The target is a bacterial DUF4258 domain-containing protein.

Target sequence: MKIQYSKHALAKIEERKIDKTLIERVLINAELTFYDIVNRTFVGISKVKIQEFETNLVVVYTKSEENFKIVTVYPCKNIEKEIKAKEKNRWIRI

Starting nanobody, numbered sequentially along the chain: QVQLQESGGGSVQAGGSLKLSCAASGRTSDISVMGWFRQAPGQDREFVATISRDGSTKYADSVKGRFTISRDNAKNTGYLQMNSLKPEDTAVYYCAAFIKSRSSKFNPYRYWGQGTQVTVSS

Predicted starting complex, target first:
Amino acid sequence: MKIQYSKHALAKIEERKIDKTLIERVLINAELTFYDIVNRTFVGISKVKIQEFETNLVVVYTKSEENFKIVTVYPCKNIEKEIKAKEKNRWIRI
Amino acid sequence: QVQLQESGGGSVQAGGSLKLSCAASGRTSDISVMGWFRQAPGQDREFVATISRDGSTKYADSVKGRFTISRDNAKNTGYLQMNSLKPEDTAVYYCAAFIKSRSSKFNPYRYWGQGTQVTVSS
């Protein structure tokens, strides 16, 4: 398994102080997975703790066989609202 | 693990209808979502429609009301009924299958068919 990070993803990881091991856990075993028909990317979501706070980590990535490229990552506290908004017209639940 | 075979493409006049089929073989029990995408010359492959195992559907705005996706789980086959066809629907149509893998190593995966040409003349 090879994981590459875009420049944008690396900046978000540093800005938000996200541990890369959390990102890897989402890639391996996401609680929820979607396909984004607009960006043509996969979206993995899992609950995590970042700096003592419970949140949801959203990992946006492309995949070719066992090669992953992380496009962006972001924490999302109200994941139900995010899913409802995105499922309406762009996220397909897998 | 999964092979997809499209059929039903061809040429029709504007206003006509076609029905595409996609027969899946292999590990078909792992298929979570079946779908159709299309690619016109010089453009990126674009979303047309998807259907989940429970029958839930999504459509691109450009095809809503004209196209209907369905699946027959017993035959492991997906269908795209295309009505009121327009010249802008001309493209190669690709069947897609999205796999929900139990292995974290292969999570998630998508398979494509070889594509079938649809040509709509005015």

All structures and binding outcomes here are predictions, untested by experiment.

## Variant 1: position 110

Arg110Tyr, in the binder's CDR3, ranked worse than the starting design. The arginine had packed against the target's Tyr35 and hydrogen-bonded to it, whereas the tyrosine lay against the target's Phe42 instead. The new aromatic contact apparently did not make up for leaving Tyr35.

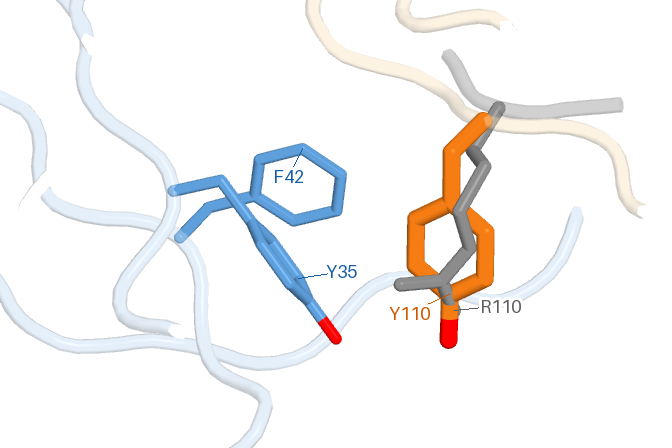
Arg110Tyr beside Tyr35 and Phe42, with the old side chain in gray, the new one in orange and target residues in blue. Only one of the repeated predictions is pictured each time, with dashes for its possible hydrogen bonds; the text follows the consensus of the predictions, so the two can differ.

## Variant 2: positions 106, 107 and 110

Phe106Tyr/Asn107Gln/Arg110His, all in CDR3, weakened the modelled interaction relative to the start. Phe106 had rested on the target's Glu66 and made a backbone hydrogen bond to Lys63, but Tyr106 found no stable partner. Gln107 took over the bond and packed against Lys63 and Phe68, where asparagine had only grazed the target. His110 touched Tyr35 and Phe42 without arginine's hydrogen bond. No single mutation could be blamed.

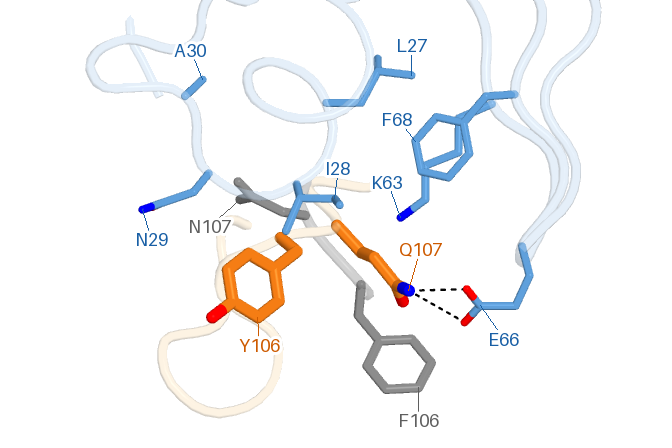
Asn107Gln and Phe106Tyr near the target's Lys63, Glu66 and Phe68.

## Variant 3: positions 33 and 104

Val33Ile/Ser104Thr ranked lower than the start. In CDR1, isoleucine met the target's Ile92 just as valine had, while CDR3 residue 104 moved from the target's Ile28 to Asn29. Neither enlargement broadened the interface, and these small differences did not clearly explain the decline.

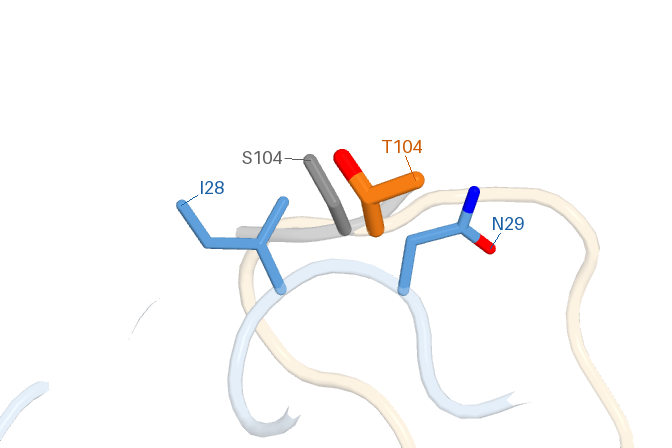
Ser104Thr beside the target's Ile28 and Asn29.

## Variant 4: position 106

With Phe106Asp alone, the modelled interaction got weaker. Aspartate only brushed the target's Lys63, and both the backbone hydrogen bond and the packing on Glu66 disappeared. A short, negatively charged side chain was probably a poor substitute for a ring lying against a glutamate.

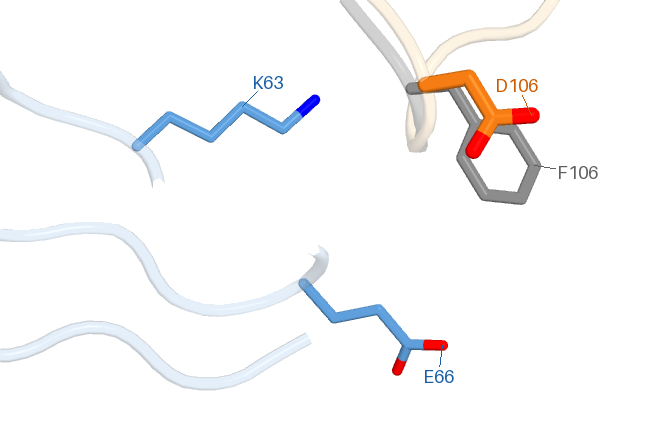
Phe106Asp with the target's Lys63 and Glu66.

## Variant 5: positions 98, 106 and 108

Phe98Tyr/Phe106Tyr/Pro108Asp ranked far worse than the start. The complex could not be modelled with confidence, so there were no new contacts to interpret. Previously, these CDR3 positions had covered much of the site: Phe98 on the target's Tyr35 and Ile94, Phe106 on Glu66, and Pro108 on Thr33 and Phe42. Replacing a rigid proline with a charge beside Phe42 was a plausible but unisolated cause.

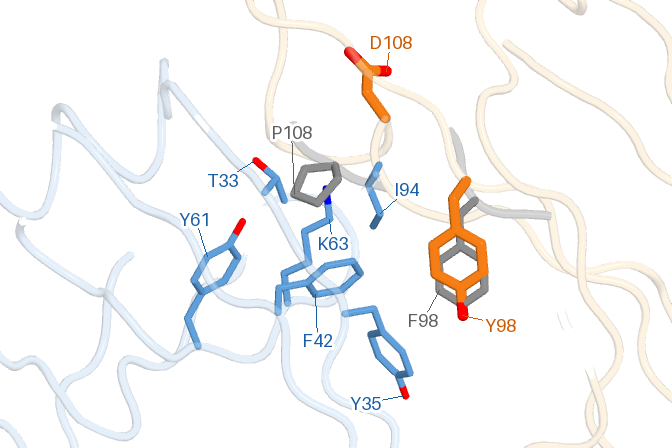
Phe98Tyr and Pro108Asp among target residues including Thr33, Tyr35, Phe42 and Ile94.

## Variant 6: position 110

Arg110His on its own ranked lower, leaving the starting design as the current lead. Like tyrosine, histidine left the target's Tyr35 for Phe42. The binder's Phe106 picked up packing on Met1 and Phe68, but this evidently did not compensate. Together, the single substitutions suggested that Tyr35 was the more useful partner for position 110.

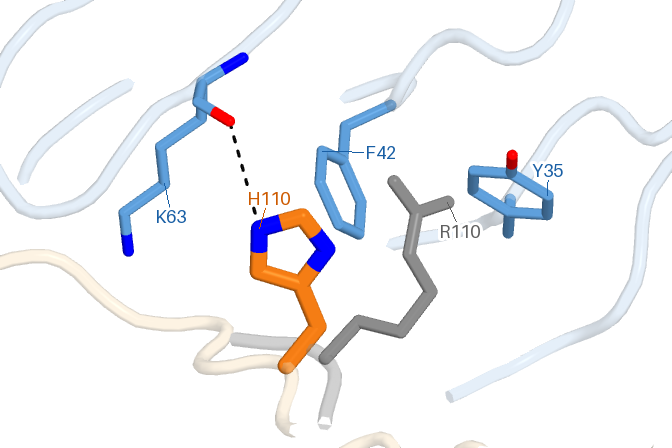
Arg110His with the target's Tyr35, Phe42 and Lys63.

## Variant 7: positions 58, 106 and 107

Lys58Tyr/Phe106Asp/Asn107Met made the modelled interaction far weaker, and the nanobody docked differently. In CDR2, Lys58 had hydrogen-bonded to the backbone of the target's Glu87 and packed on Ile92. Tyr58 instead lay against Val38 and Arg90, hydrogen-bonding to the latter. Asp106 made only glancing contact, and Met107 settled on Tyr35 and Phe42. Phe106Asp had already been unfavorable alone, so the damage could not be assigned simply to losing the lysine.

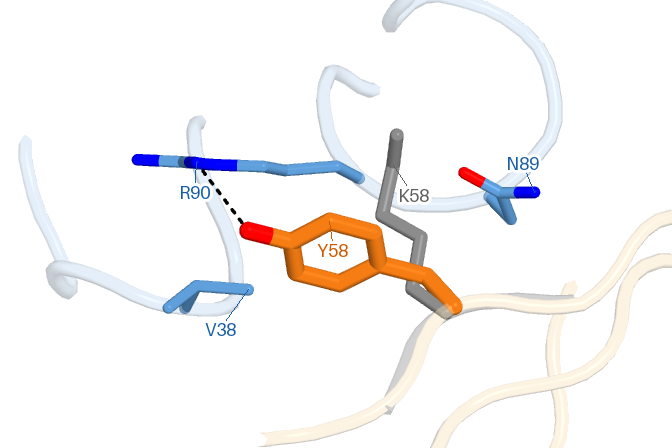
Lys58Tyr near the target's Val38, Asn89 and Arg90, with the old binder overlaid on the new pose.

## Variant 8: positions 32 and 106

Ser32Thr/Phe106Tyr ranked better than the start and became the current lead. In CDR1, threonine kept serine's contact with the target's Ile94 while adding a methyl group suited to that nonpolar neighbor. Tyr106 retained the Lys63 backbone bond and Glu66 packing, and also reached Met1 and Phe68. This broader packing may have helped, although the mutations were not separated and Tyr106 had also appeared in lower-ranked combinations.

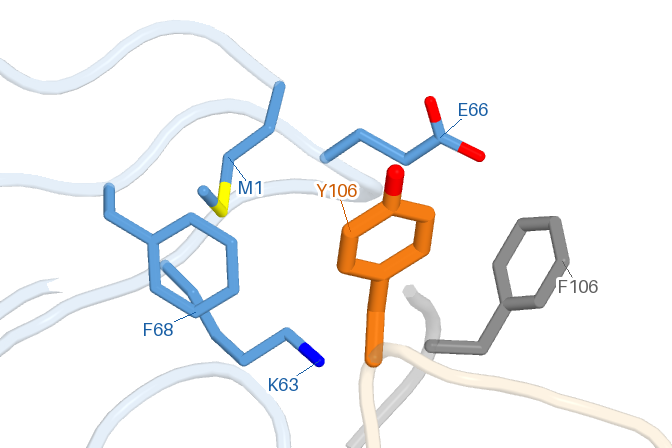
Phe106Tyr with the target's Met1, Lys63, Glu66 and Phe68.

## Variant 9: position 106

Tyr106Lys ranked worse than the current lead. The lysine gave up all of tyrosine's contacts and merely skimmed the target's Ile28. Despite its positive charge, it formed no salt bridge with Glu66, so in this loop context the ring's packing seemed to be lost without replacement.

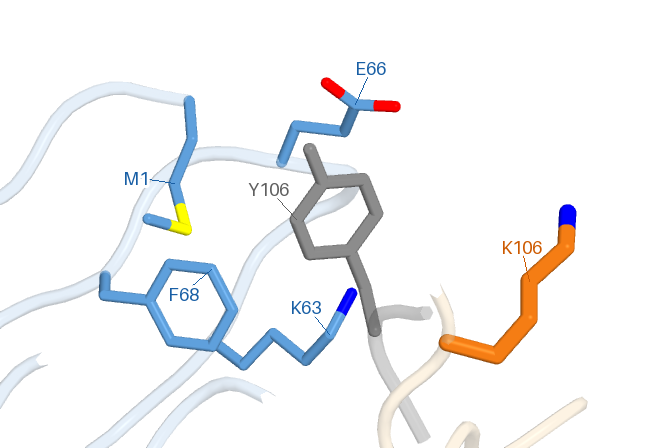
Tyr106Lys with the target's Met1, Lys63, Glu66 and Phe68.

## Variant 10: positions 33, 98 and 108

Under Val33Leu/Phe98His/Pro108Leu, the design ranked far lower and adopted another pose. Residue 33 shifted from the target's Ile92 to Ile94. His98 abandoned Tyr35 and Phe42, packing on Arg93 and Ile94 and hydrogen-bonding to the Ile94 backbone. Leu108 was left almost unengaged, whereas proline had packed on Thr33, Phe42 and Ile94 and made a backbone bond to Lys63. Losing the central nonpolar packing probably mattered, though the mutations could not be judged individually.

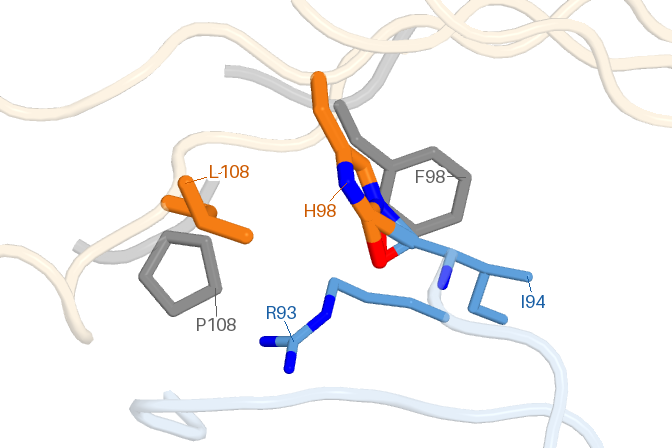
Pro108Leu and Phe98His near the target's Arg93 and Ile94, with the old binder overlaid on the new pose.

## Variant 11: positions 100, 106 and 110

Lys100Arg/Tyr106Lys/Arg110Leu strengthened the modelled interaction, and this CDR3 variant became the current lead. Lys100 had simply packed on the target's Ile94. Arg100, with its multiple donor groups, hydrogen-bonded to Thr33 and the Ala30 backbone and also packed on Thr33. Lys106 left tyrosine's site to lie against Asn29, forming a backbone-to-backbone bond with Ile28. Leu110 kept nonpolar contact with Tyr35 without a hydrogen bond.

Elsewhere in the binder, Asn107 gained a bond to Glu66 and packing on Phe68, and Pro108 reached Tyr61, while Phe37 lost Tyr35 and Phe98 lost Phe42. Since Tyr106Lys alone had ranked worse, the gain appeared to depend on its companion mutations, perhaps through a rearranged loop.

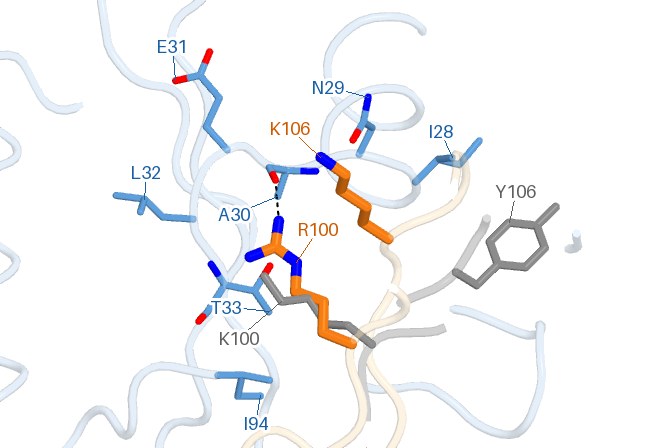
Tyr106Lys and Lys100Arg near the target's Ile28, Asn29, Ala30 and Thr33, with the old binder overlaid on the new pose.

## Variant 12: positions 104 and 110

Ser104Asn/Leu110Tyr ranked far worse than the current lead. Serine had hardly reached the target's Asn29, and asparagine made no lasting contact. Tyrosine at 110 again exchanged Tyr35 for Phe42. The binder's Arg100 and Pro108 gained packing on Ile94, but the Lys106–Ile28 and Asn107–Glu66 bonds vanished, as did Pro108's contact with Tyr61. The disturbance thus seemed to spread along CDR3, with Tyr110 a reasonable suspect given variant 1.

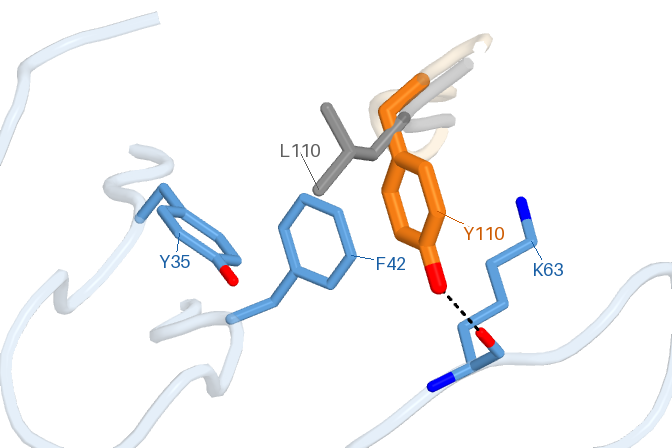
Leu110Tyr with the target's Tyr35, Phe42 and Lys63.

## Variant 13: positions 58 and 108

The modelled interaction got weaker with Lys58Arg/Pro108Tyr. Arg58 bonded to the target's backbone at Glu87 and Trp91 but no longer packed on Ile92, which the binder's Val33 also left for Ile94. Tyr108 kept Thr33 and the Lys63 bond, but traded Phe42 and Tyr61 for packing and a hydrogen bond at Ile94. Arg100 lost its bond to Ala30, and Asn107 its bond to Glu66. The new hydrogen bonds apparently did not repay these losses.

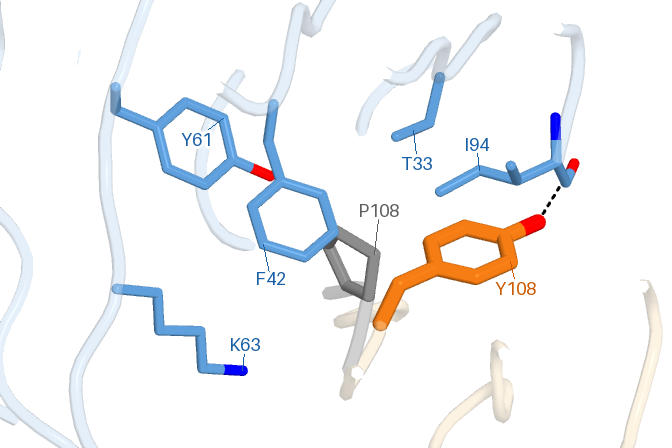
Pro108Tyr with the target's Thr33, Phe42, Tyr61, Lys63 and Ile94.

## Variant 14: position 107

Asn107Val ranked about level with the current lead and was not carried forward. Asparagine had hydrogen-bonded to the target's Glu66, shared a backbone bond with Ile28 and packed on Phe68. Valine dropped those bonds and packed on Lys63 and Phe68, while the binder's Arg100 gained contact with Ile94. Nonpolar packing therefore seemed able to stand in for the polar contacts.

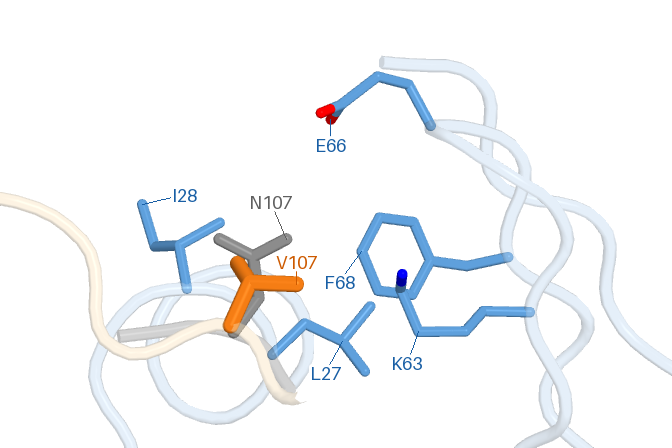
Asn107Val among the target's Leu27, Ile28, Lys63, Glu66 and Phe68.

## Variant 15: position 107

Asn107Ile ranked higher and became the current lead. Isoleucine also lacked asparagine's hydrogen bonds, but it packed against the target's Ile28, Lys63, Glu66 and Phe68. One carbon larger than valine, it probably filled this site more completely, since even lysine and glutamate offer nonpolar stretches to pack against. The improvement came despite the binder's Pro108 losing touch with Tyr61.

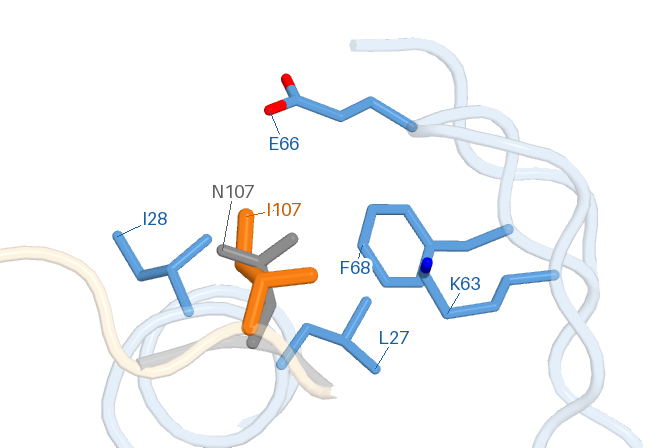
Asn107Ile among the target's Leu27, Ile28, Lys63, Glu66 and Phe68.

## Variant 16: positions 99, 107 and 108

Ile99Leu/Ile107Tyr/Pro108Trp left the modelled interaction much weaker than that of the current lead. CDR3 residue 99 went from grazing the target's Ile94 to having no consistent partner. Tyr107 retained only Glu66 of isoleucine's neighbors. Trp108 preserved proline's contacts and added Ile94, but the binder's Thr32 lost Ile94 and Lys106 lost Asn29. Adjacent bulky rings may have kept the loop from seating properly, although neither was tested alone.

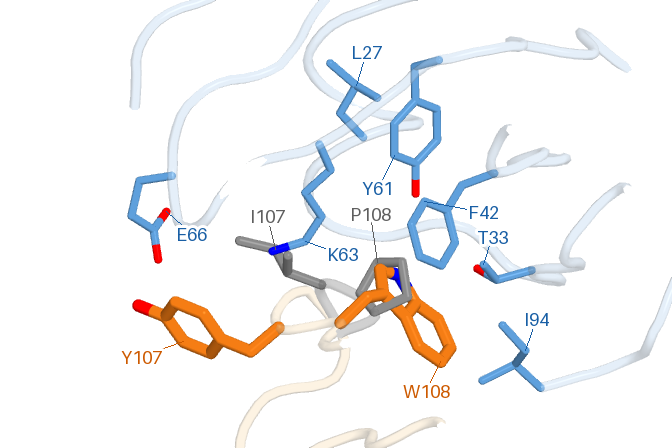
Pro108Trp and Ile107Tyr near target residues including Thr33, Phe42, Lys63, Glu66 and Ile94.

## What the predictions favor

The best design was variant 15, which ranked far better than the start and had a confidently predicted interface. Relative to the start, it carried Ser32Thr/Lys100Arg/Phe106Lys/Asn107Ile/Arg110Leu.

Final sequence: QVQLQESGGGSVQAGGSLKLSCAASGRTSDITVMGWFRQAPGQDREFVATISRDGSTKYADSVKGRFTISRDNAKNTGYLQMNSLKPEDTAVYYCAAFIRSRSSKKIPYLYWGQGTQVTVSS

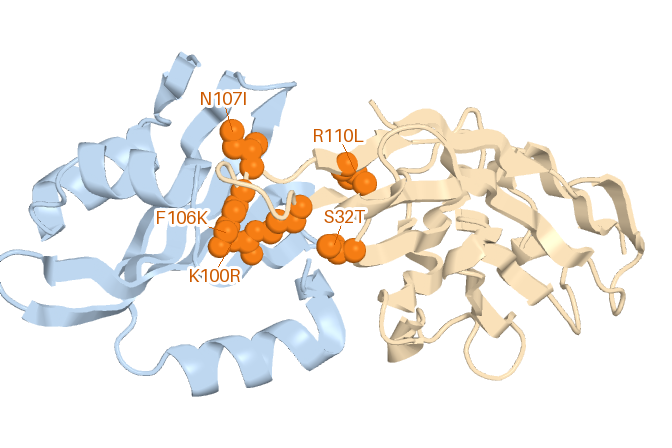
The final complex, with the target in pale blue, the binder in pale orange and the side chains that differ from the start as orange spheres.

The predictions favored nonpolar CDR3 packing, with Phe98 on the target's Tyr35 and Ile94, Pro108 on Thr33 and Phe42, and Leu110 on Tyr35. The clearest isolated gain was a branched aliphatic residue at 107, large enough to span the target's Ile28, Lys63, Glu66 and Phe68. Polar anchors surrounded this core: Arg100 bonded to Ala30 and Thr33, and the backbones of Lys106 and Pro108 bonded to Ile28 and Lys63. Lys106 was favored only together with Arg100 and Leu110.

Outside CDR3, the binder's Val33, Phe47, Thr50 and Lys58 covered the target's Ile92, with Lys58 also bonding to the Glu87 backbone. Thr32 packed on Ile94, and framework Asp44 formed a salt bridge with Arg40, though Asp44 was never varied.

The predictions argued against tyrosine or histidine at 110 and aspartate at 106. Every variant replacing Lys58, Phe98 or Pro108 also ranked lower, though always with other mutations present. Overall, the modelled target favored closely fitting nonpolar side chains and a few well-placed hydrogen bonds over added bulk.